Binding an aromatic and basic surface on a DUF192 domain protein

The target is a DUF192 domain-containing protein from Bdellovibrionales. The site considered here poses a mixed chemical problem. Much of it is greasy and aromatic, with phenylalanine, tryptophan, valine and proline side chains exposed on loops, but polar and positively charged residues are set among them. A binder has to cover the nonpolar parts with well-shaped side chains and still satisfy the polar groups nearby. The binder in this case is a small helical protein of 63 residues. Everything below, structures and rankings alike, is computed by a structure prediction model, and no experiment has tested it.

Target sequence: MKQMWNKTQNTVLVPHLEVATAFVDRGVGLLKRASLNEQEGLWINPCNSIHTFFMKFSIDCIFVTKDLVVDDLVENVAPWKVVFPRWRSRSVIELPSGSIRKSNVKKGDQLNVVS

Starting binder sequence: NPRAILYKIMKKMAKKLEKIGKKVKKLMEEVEENGEGFEELLEAMEELFELLPIWYFLSQIFN

Predicted structure:
């Protein structure tokens, strides 16, 4: 089980982190899911843009650099939207809507993947 | 500047993708409600899936 750790704030950002790195897994994303609970998140790597076509629920998106530094934060992405690429970002973390506010994650925070 | 040009192209493509997505969503609802418009739905979905790979390709050009 992998977790996403916020090293800057010394907190767990995503307790149950799913990782999508294979081409098919990155394309599927959260489409196989009816929901995400508050402890779950999907890390899509590599990725600097996402869409929510066919999704059933809203998400929060955290865009991170190659070194897992938070580059941008996009809250409450509704289904049927396109999220514009962030050119400095190399991966994206998708979380339940409201997660960014709840965790207080900020641009510039250093994240870390823990196994 | 190449990044500014790419940004403009992608901004226009994002609007087109969302417009097509809205059409797909509406057609899916119509098929579910009255069983009509399935051919139109398939055509709209085909257009959406033709554009999405182009979107992702463009997103990576200056990465």
């Amino acid at each position: 089980m992998k977790q996403m750790w916020n090293k800057t704030q010394n907190t767990v950002l995503v307790p149950h982190l799913e990782v999508a790195t294979a081409f098919v897994d990155r394309g599927v994303g959260l489409l196989k899911r009816a929901s995400l609970n508050e402890q779950e998140g999907l890390w899509i790597n590599p990725c600097n843009s996402i869409h929510t076509f066919f999704m059933k629920f809203s998400i929060d998106c955290i865009f991170v650099t190659k070194d897992l530094v938070v580059d941008d934060l996009v809250e409450n992405v509704a289904p049927w939207k396109v999220v514009f690429p962030r050119w400095r970002s190399r991966s994206v973390i998708e979380l339940p809507s409201g997660s960014i506010r709840k965790s207080n994650v900020k641009k510039g925070d250093q994240l870390n993947v823990v196994s | 500047n190449p990044r500014a040009i790419l940004y403009k192209i992608m901004k226009k493509m994002a609007k087109k993708l969302e417009k097509i997505g809205k059409k797909v969503k509406k057609l899916m609802e119509e098929v579910e409600e009255n069983g009509e418009g399935f051919e139109e739905l398939l055509e709209a979905m085909e257009e959406l899936f033709e554009l999405l790979p182009i979107w992702y390709f463009l997103s990576q050009i200056f990465n």

In the starting model, two binder helices share the work. Helix 1 places Y7 and M10 on target F84, L17 on F53 and V82, and V24 and M28 on F54 and W80, while E18 hydrogen-bonds to the backbone of V82. Helix 2 covers F53 and F54 with M45, L48, F49 and L52, and W55 lies over V82, F84 and P85. Each design below is compared with the template, meaning the best version so far.

The first design carries G21L. G21 sits on helix 1, where it makes only slight contact with target F53 and W80. The design scores far below the template, which is kept. The model no longer places residue 21 with confidence, so its new contacts cannot be read. A likely reason is size: leucine adds a bulky side chain where glycine has none.

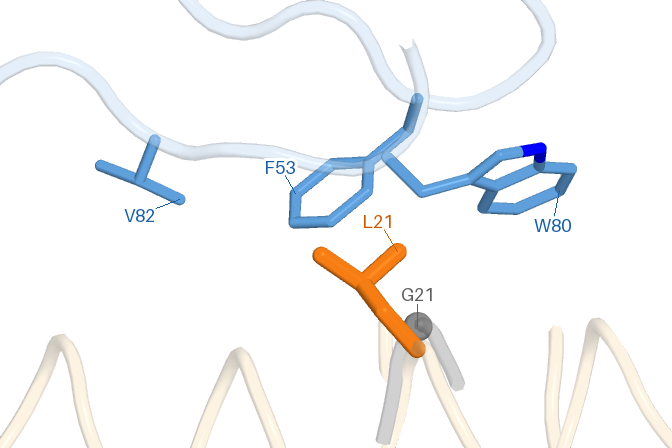
G21L, with the old side chain in gray, the new one in orange and target residues F53, W80 and V82 in blue. Each close-up shows one of several predicted models, with close polar atoms joined by dashes; a bond that most other predictions lack is treated as absent in the text.

Next comes Y56T, on helix 2, where Y56 lies against target H51. The replacement is predicted to be about neutral, and the template stays. T56 has no lasting contact with the target. W55 loses its hydrogen bond to S49 while S59 gains one to the same residue, and A14 now meets F84. These shifts may offset one another, though the contacts do not prove it.

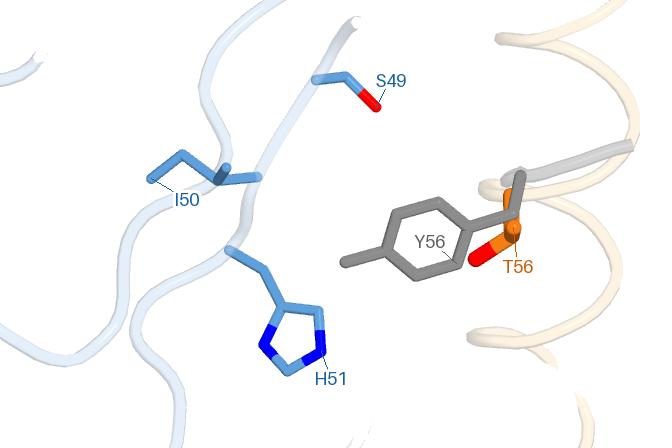
Y56T beside target residues S49, I50 and H51.

L6E changes a helix 1 residue whose leucine rests on target W87. It is expected to hurt, and the template is unchanged. E6 loses the tryptophan, although W55 picks up contact with S49. Glutamate is charged and a poor substitute for leucine against an aromatic ring, which probably explains the lower rank.

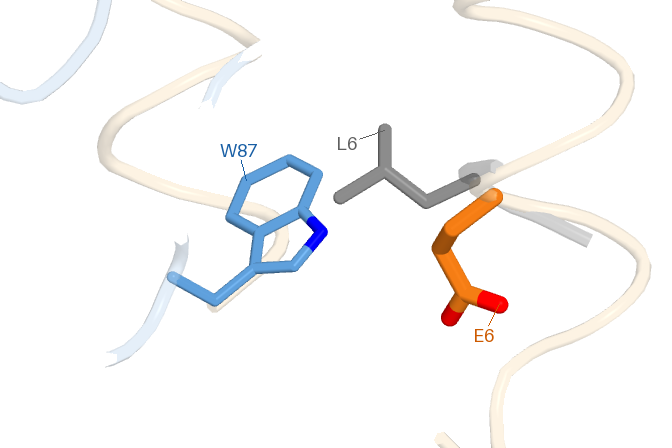
L6E near target residue W87.

The next design joins Y7F+M45F. Y7 on helix 1 covers target F84, and M45 on helix 2 covers F54. The pair ranks lower than the template and is not carried forward. Both new phenylalanines keep the old contacts, and K11 even gains one with F84, so the contacts do not explain the loss. Nor can the pair show which replacement is responsible.

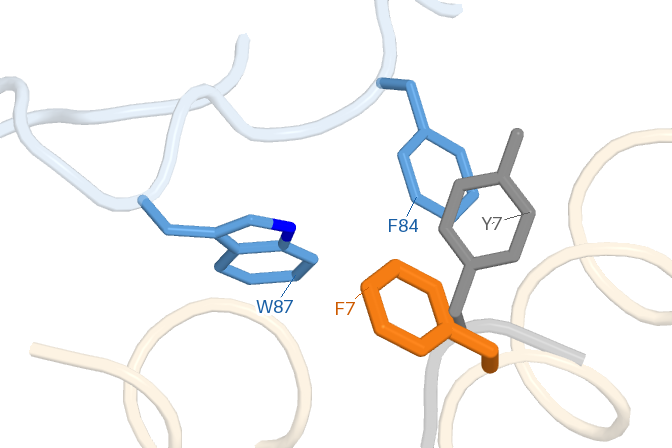
Y7F, with target residues F84 and W87.

V24W enlarges a helix 1 side chain that touches both F54 and W80 of the target. The design falls far below the template, which remains in place. No reliable position is predicted for W24. Valine is compact, and the much larger tryptophan may simply not fit between binder and target here.

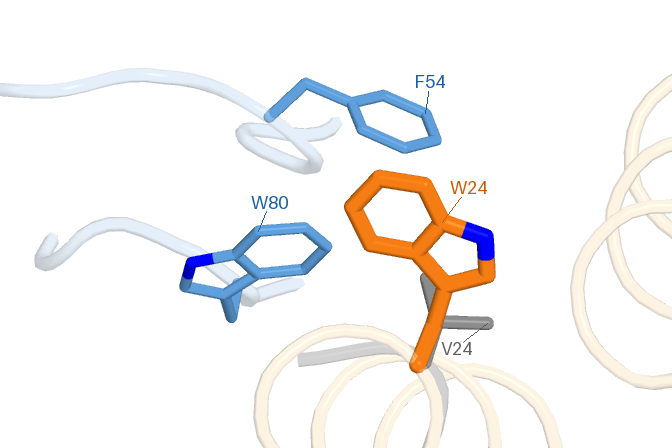
V24W, with target residues F54 and W80.

E18Q+S59I alters both helices. E18 touches target K81 and V82 and hydrogen-bonds to the backbone of V82; S59 contacts P85, and its own backbone hydrogen-bonds to N48. Together the replacements are predicted to be deleterious, so the template stands. Q18 retains every listed contact. I59 still meets P85 but lacks the backbone bond to N48, and W55 loses its bond to S49, while K11 and A14 gain contact with F84. Lost polar contacts may matter, but so may the loss of negative charge near K81, and the pair does not separate them.

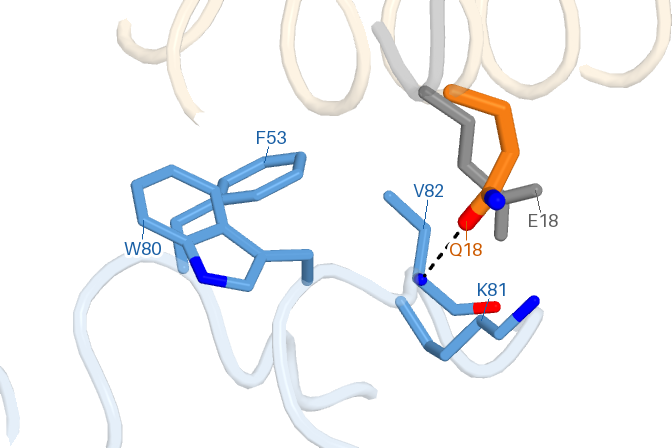
E18Q, with target residues F53, W80, K81 and V82.

Y56F returns to the helix 2 position where tyrosine touches target H51. This design ranks higher, and F56 is carried forward in the new template. The phenylalanine reaches S49 and I50 as well as H51. Removing the polar hydroxyl probably suits this wider, partly nonpolar contact.

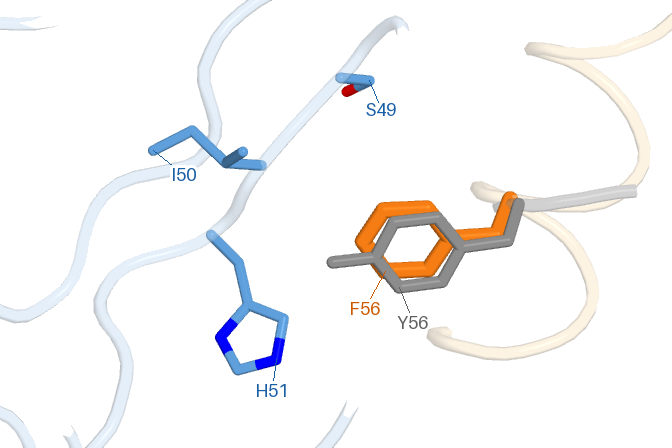
Y56F, with target residues S49, I50 and H51.

K25R exchanges one positively charged helix 1 residue for another, at a place where lysine lies along target W80. The predicted effect is close to nil, and the template does not change. R25 covers the same tryptophan. Since charge and contact are both preserved, a neutral result is unsurprising.

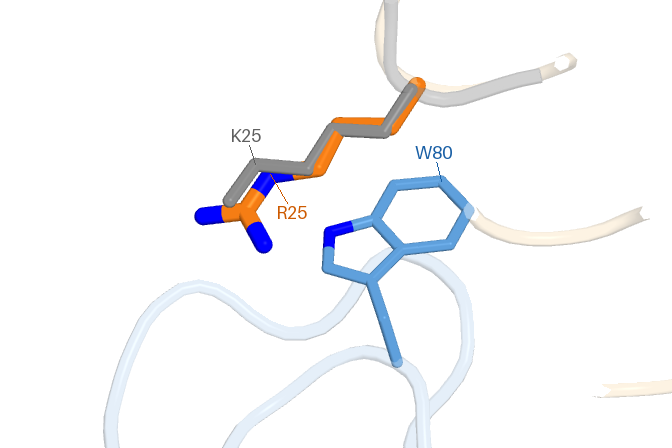
K25R beside target residue W80.

L17M+F62L pairs a helix 1 residue, which touches target F53 and V82, with a residue in the binder's C-terminal loop that has no steady target contact. The design scores level with the template, which is retained. M17 holds both of leucine's contacts, and L62 gains W87. Methionine is also nonpolar, which may be why it is tolerated, though the pair gives only a combined result.

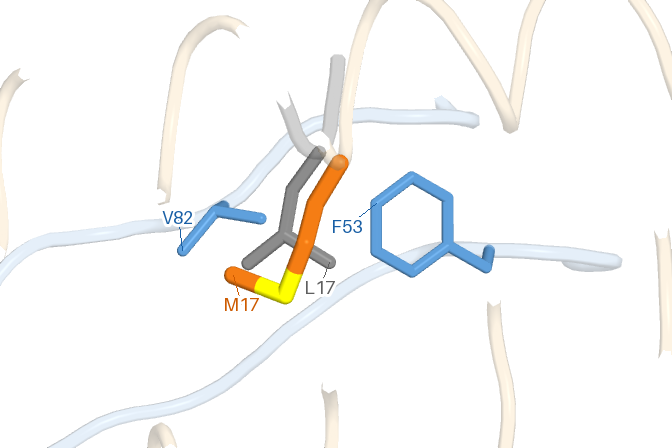
L17M, with target residues F53 and V82.

L6E+L17R puts charge at two helix 1 positions. In the current template L6 only grazes target W87, while L17 covers F53 and V82. The pair ranks far lower, and neither replacement is kept. The model gives no trustworthy placement for either new side chain. L6E alone was less damaging on the earlier template, so R17 probably adds to the harm: a charged side chain is a poor match for F53 and V82.

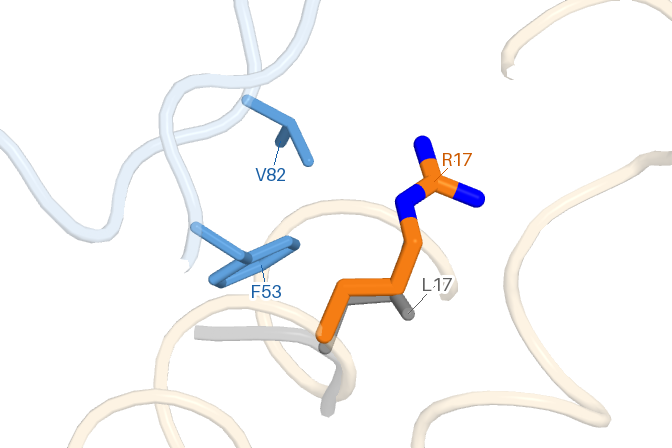
L17R, laid onto the earlier design's pose, with target residues F53 and V82.

K11R+K25R makes two conservative changes on helix 1, where K11 lightly touches target F84 and K25 covers W80. The outcome is about even with the template, which stays. R11 makes fuller contact with F84, and R25 keeps W80. The extra contact brings no predicted gain; both positions keep their positive charge.

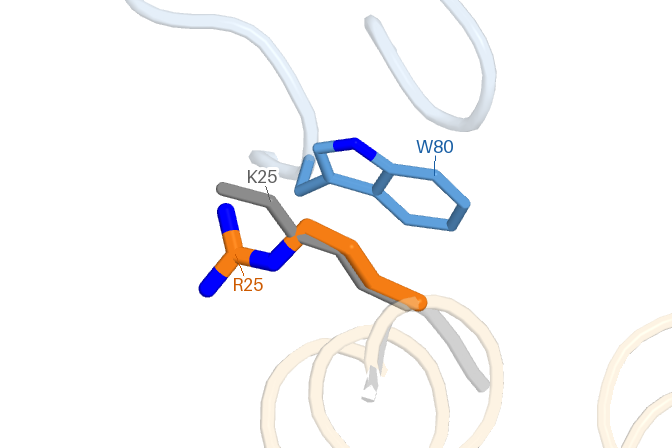
K25R, from the K11R+K25R design, with target residue W80.

Y7F is now made alone, again where the tyrosine covers target F84. It is predicted to be neutral, leaving the template as it was. F7 maintains the contact, so the ring appears to matter more than the hydroxyl. This also makes M45F the likelier source of the earlier pair's loss, although that pair was made on a different template.

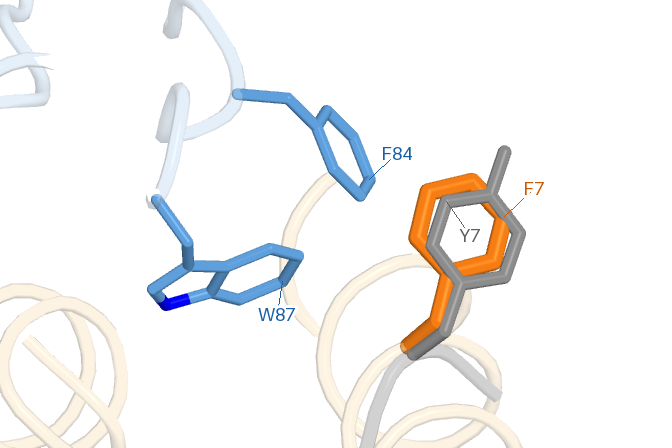
Y7F alone, with target residues F84 and W87.

L17E+F49Y changes L17, which covers target F53 and V82, and the helix 2 residue F49, which covers F54. The design scores far below the template and is set aside. Neither new residue is placed with confidence. A negative charge at position 17 is a plausible cause, since its surroundings are nonpolar, but the share due to F49Y is unknown.

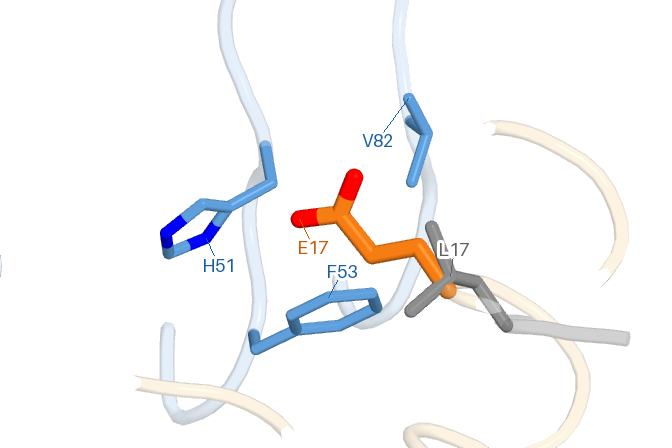
L17E, with target residues H51, F53 and V82.

W55L removes a large aromatic side chain from helix 2. W55 touches target V82, F84 and P85 and hydrogen-bonds to S49. The replacement is expected to hurt badly, and the template keeps its tryptophan. L55 only brushes V82, and L17 loses V82 too; a new K11 contact with F84 does not make up for this. Leucine is smaller and cannot form the side-chain hydrogen bond, which fits the large loss.

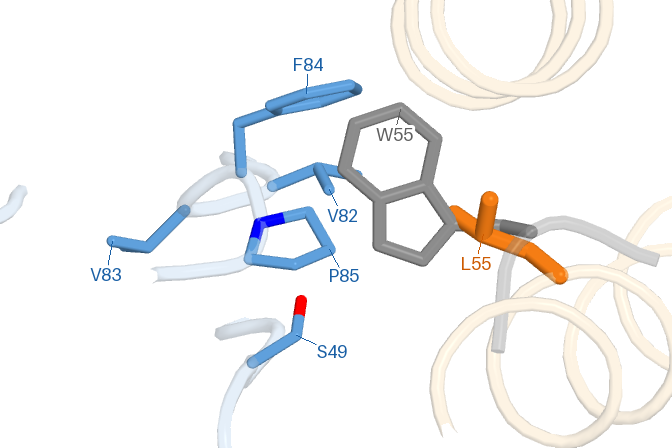
W55L, with target residues S49, V82, V83, F84 and P85.

A14P+L48M joins a helix 1 residue that slightly touches target V82 and F84 to a helix 2 residue that covers F53 and F54. The pair ranks far below the template, so neither is adopted. Neither side chain has a dependable predicted position. Proline tends to disrupt a helix, making A14P the natural suspect, but the pair does not isolate it.

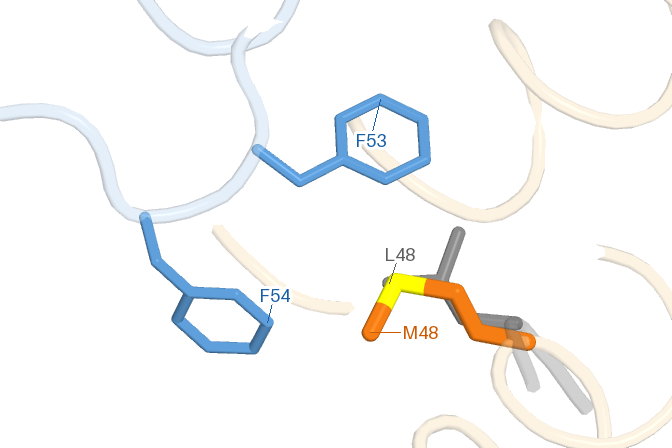
L48M, from the A14P+L48M design, with target residues F53 and F54.

K11V+L48M again changes L48 over target F53 and F54, this time with K11, which only skims F84. The design scores below the template, which is unchanged. V11 makes firmer contact with F84, and M48 retains both phenylalanines. The contacts therefore do not account for the loss, and either replacement could be responsible.

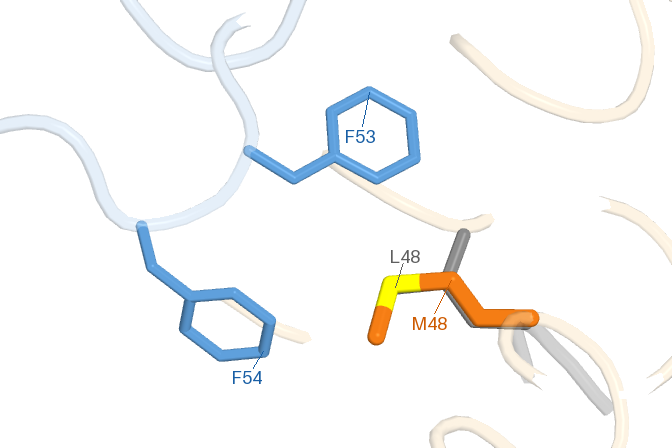
L48M, from the K11V+L48M design, with target residues F53 and F54.

N34K+S59A combines a helix 1 residue that has no steady target contact with the helix 2 residue whose backbone hydrogen-bonds to target N48 and whose side chain meets P85. The pair is predicted to be beneficial, and both replacements enter the new template. K34 still makes no steady contact. A59 keeps both the backbone bond and P85, A14 gains F84, and W55 gives up P85. Alanine is small and nonpolar, which may suit P85, but the gain cannot be assigned to either change alone.

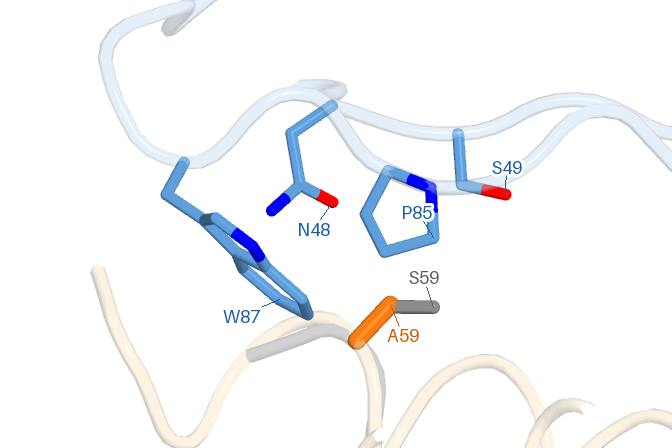
S59A, with target residues N48, S49, P85 and W87.

F49H replaces the helix 2 phenylalanine that lies on target F54. It ranks lower, and F49 remains. H49 has no steady contact with the target. Histidine is aromatic but more polar, which probably weakens its match to F54.

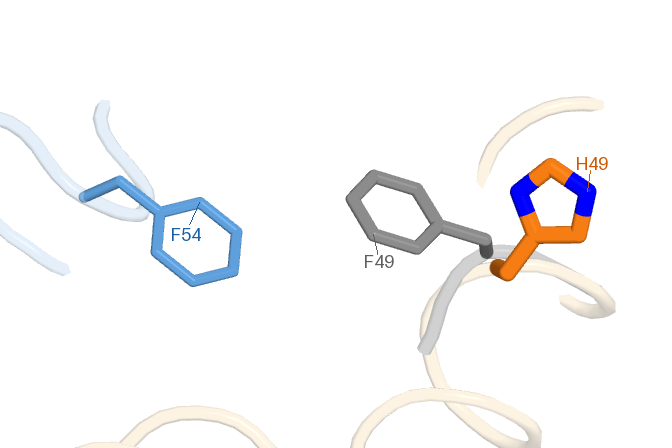
F49H beside target residue F54.

No later design displaces the template carrying Y56F, N34K and S59A, which is the overall best and ranks above the starting binder.

Final binder sequence: NPRAILYKIMKKMAKKLEKIGKKVKKLMEEVEEKGEGFEELLEAMEELFELLPIWFFLAQIFN

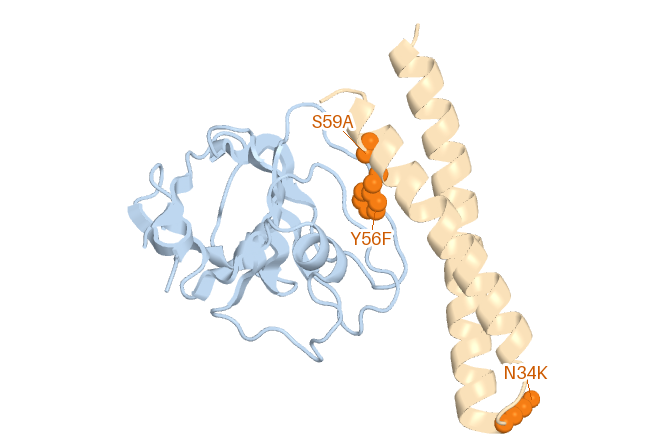
The whole final complex, with the target in pale blue, the binder in pale orange and the side chains that differ from the start as orange spheres.

For this target, the predictions favor a binder that meets the aromatic surface with nonpolar side chains of fitted size. W55 is the clearest anchor: it spans V82 and F84 and bonds to S49, and leucine is a poor replacement. F49 suits F54 better than histidine does. F56 is preferred to tyrosine or threonine beside S49, I50 and H51. At position 7, tyrosine and phenylalanine serve equally well over F84.

Size matters on helix 1, where compact V24 should not become tryptophan and G21 should not become leucine. Position 6 should avoid glutamate. Position 17 seems to need a nonpolar residue, leucine or perhaps methionine, since both designs with charge there fare very badly, though each carries a second change. Lysine or arginine works at position 25 over W80.

Other lessons are less certain because edits came together. A small residue at position 59 looks safer than isoleucine, especially where it preserves the backbone bond to N48. Keeping E18, M45 and L48 is prudent, as is avoiding proline at position 14. Finally, retained contacts are no guarantee of a good rank: several designs keep theirs and are still predicted to be worse.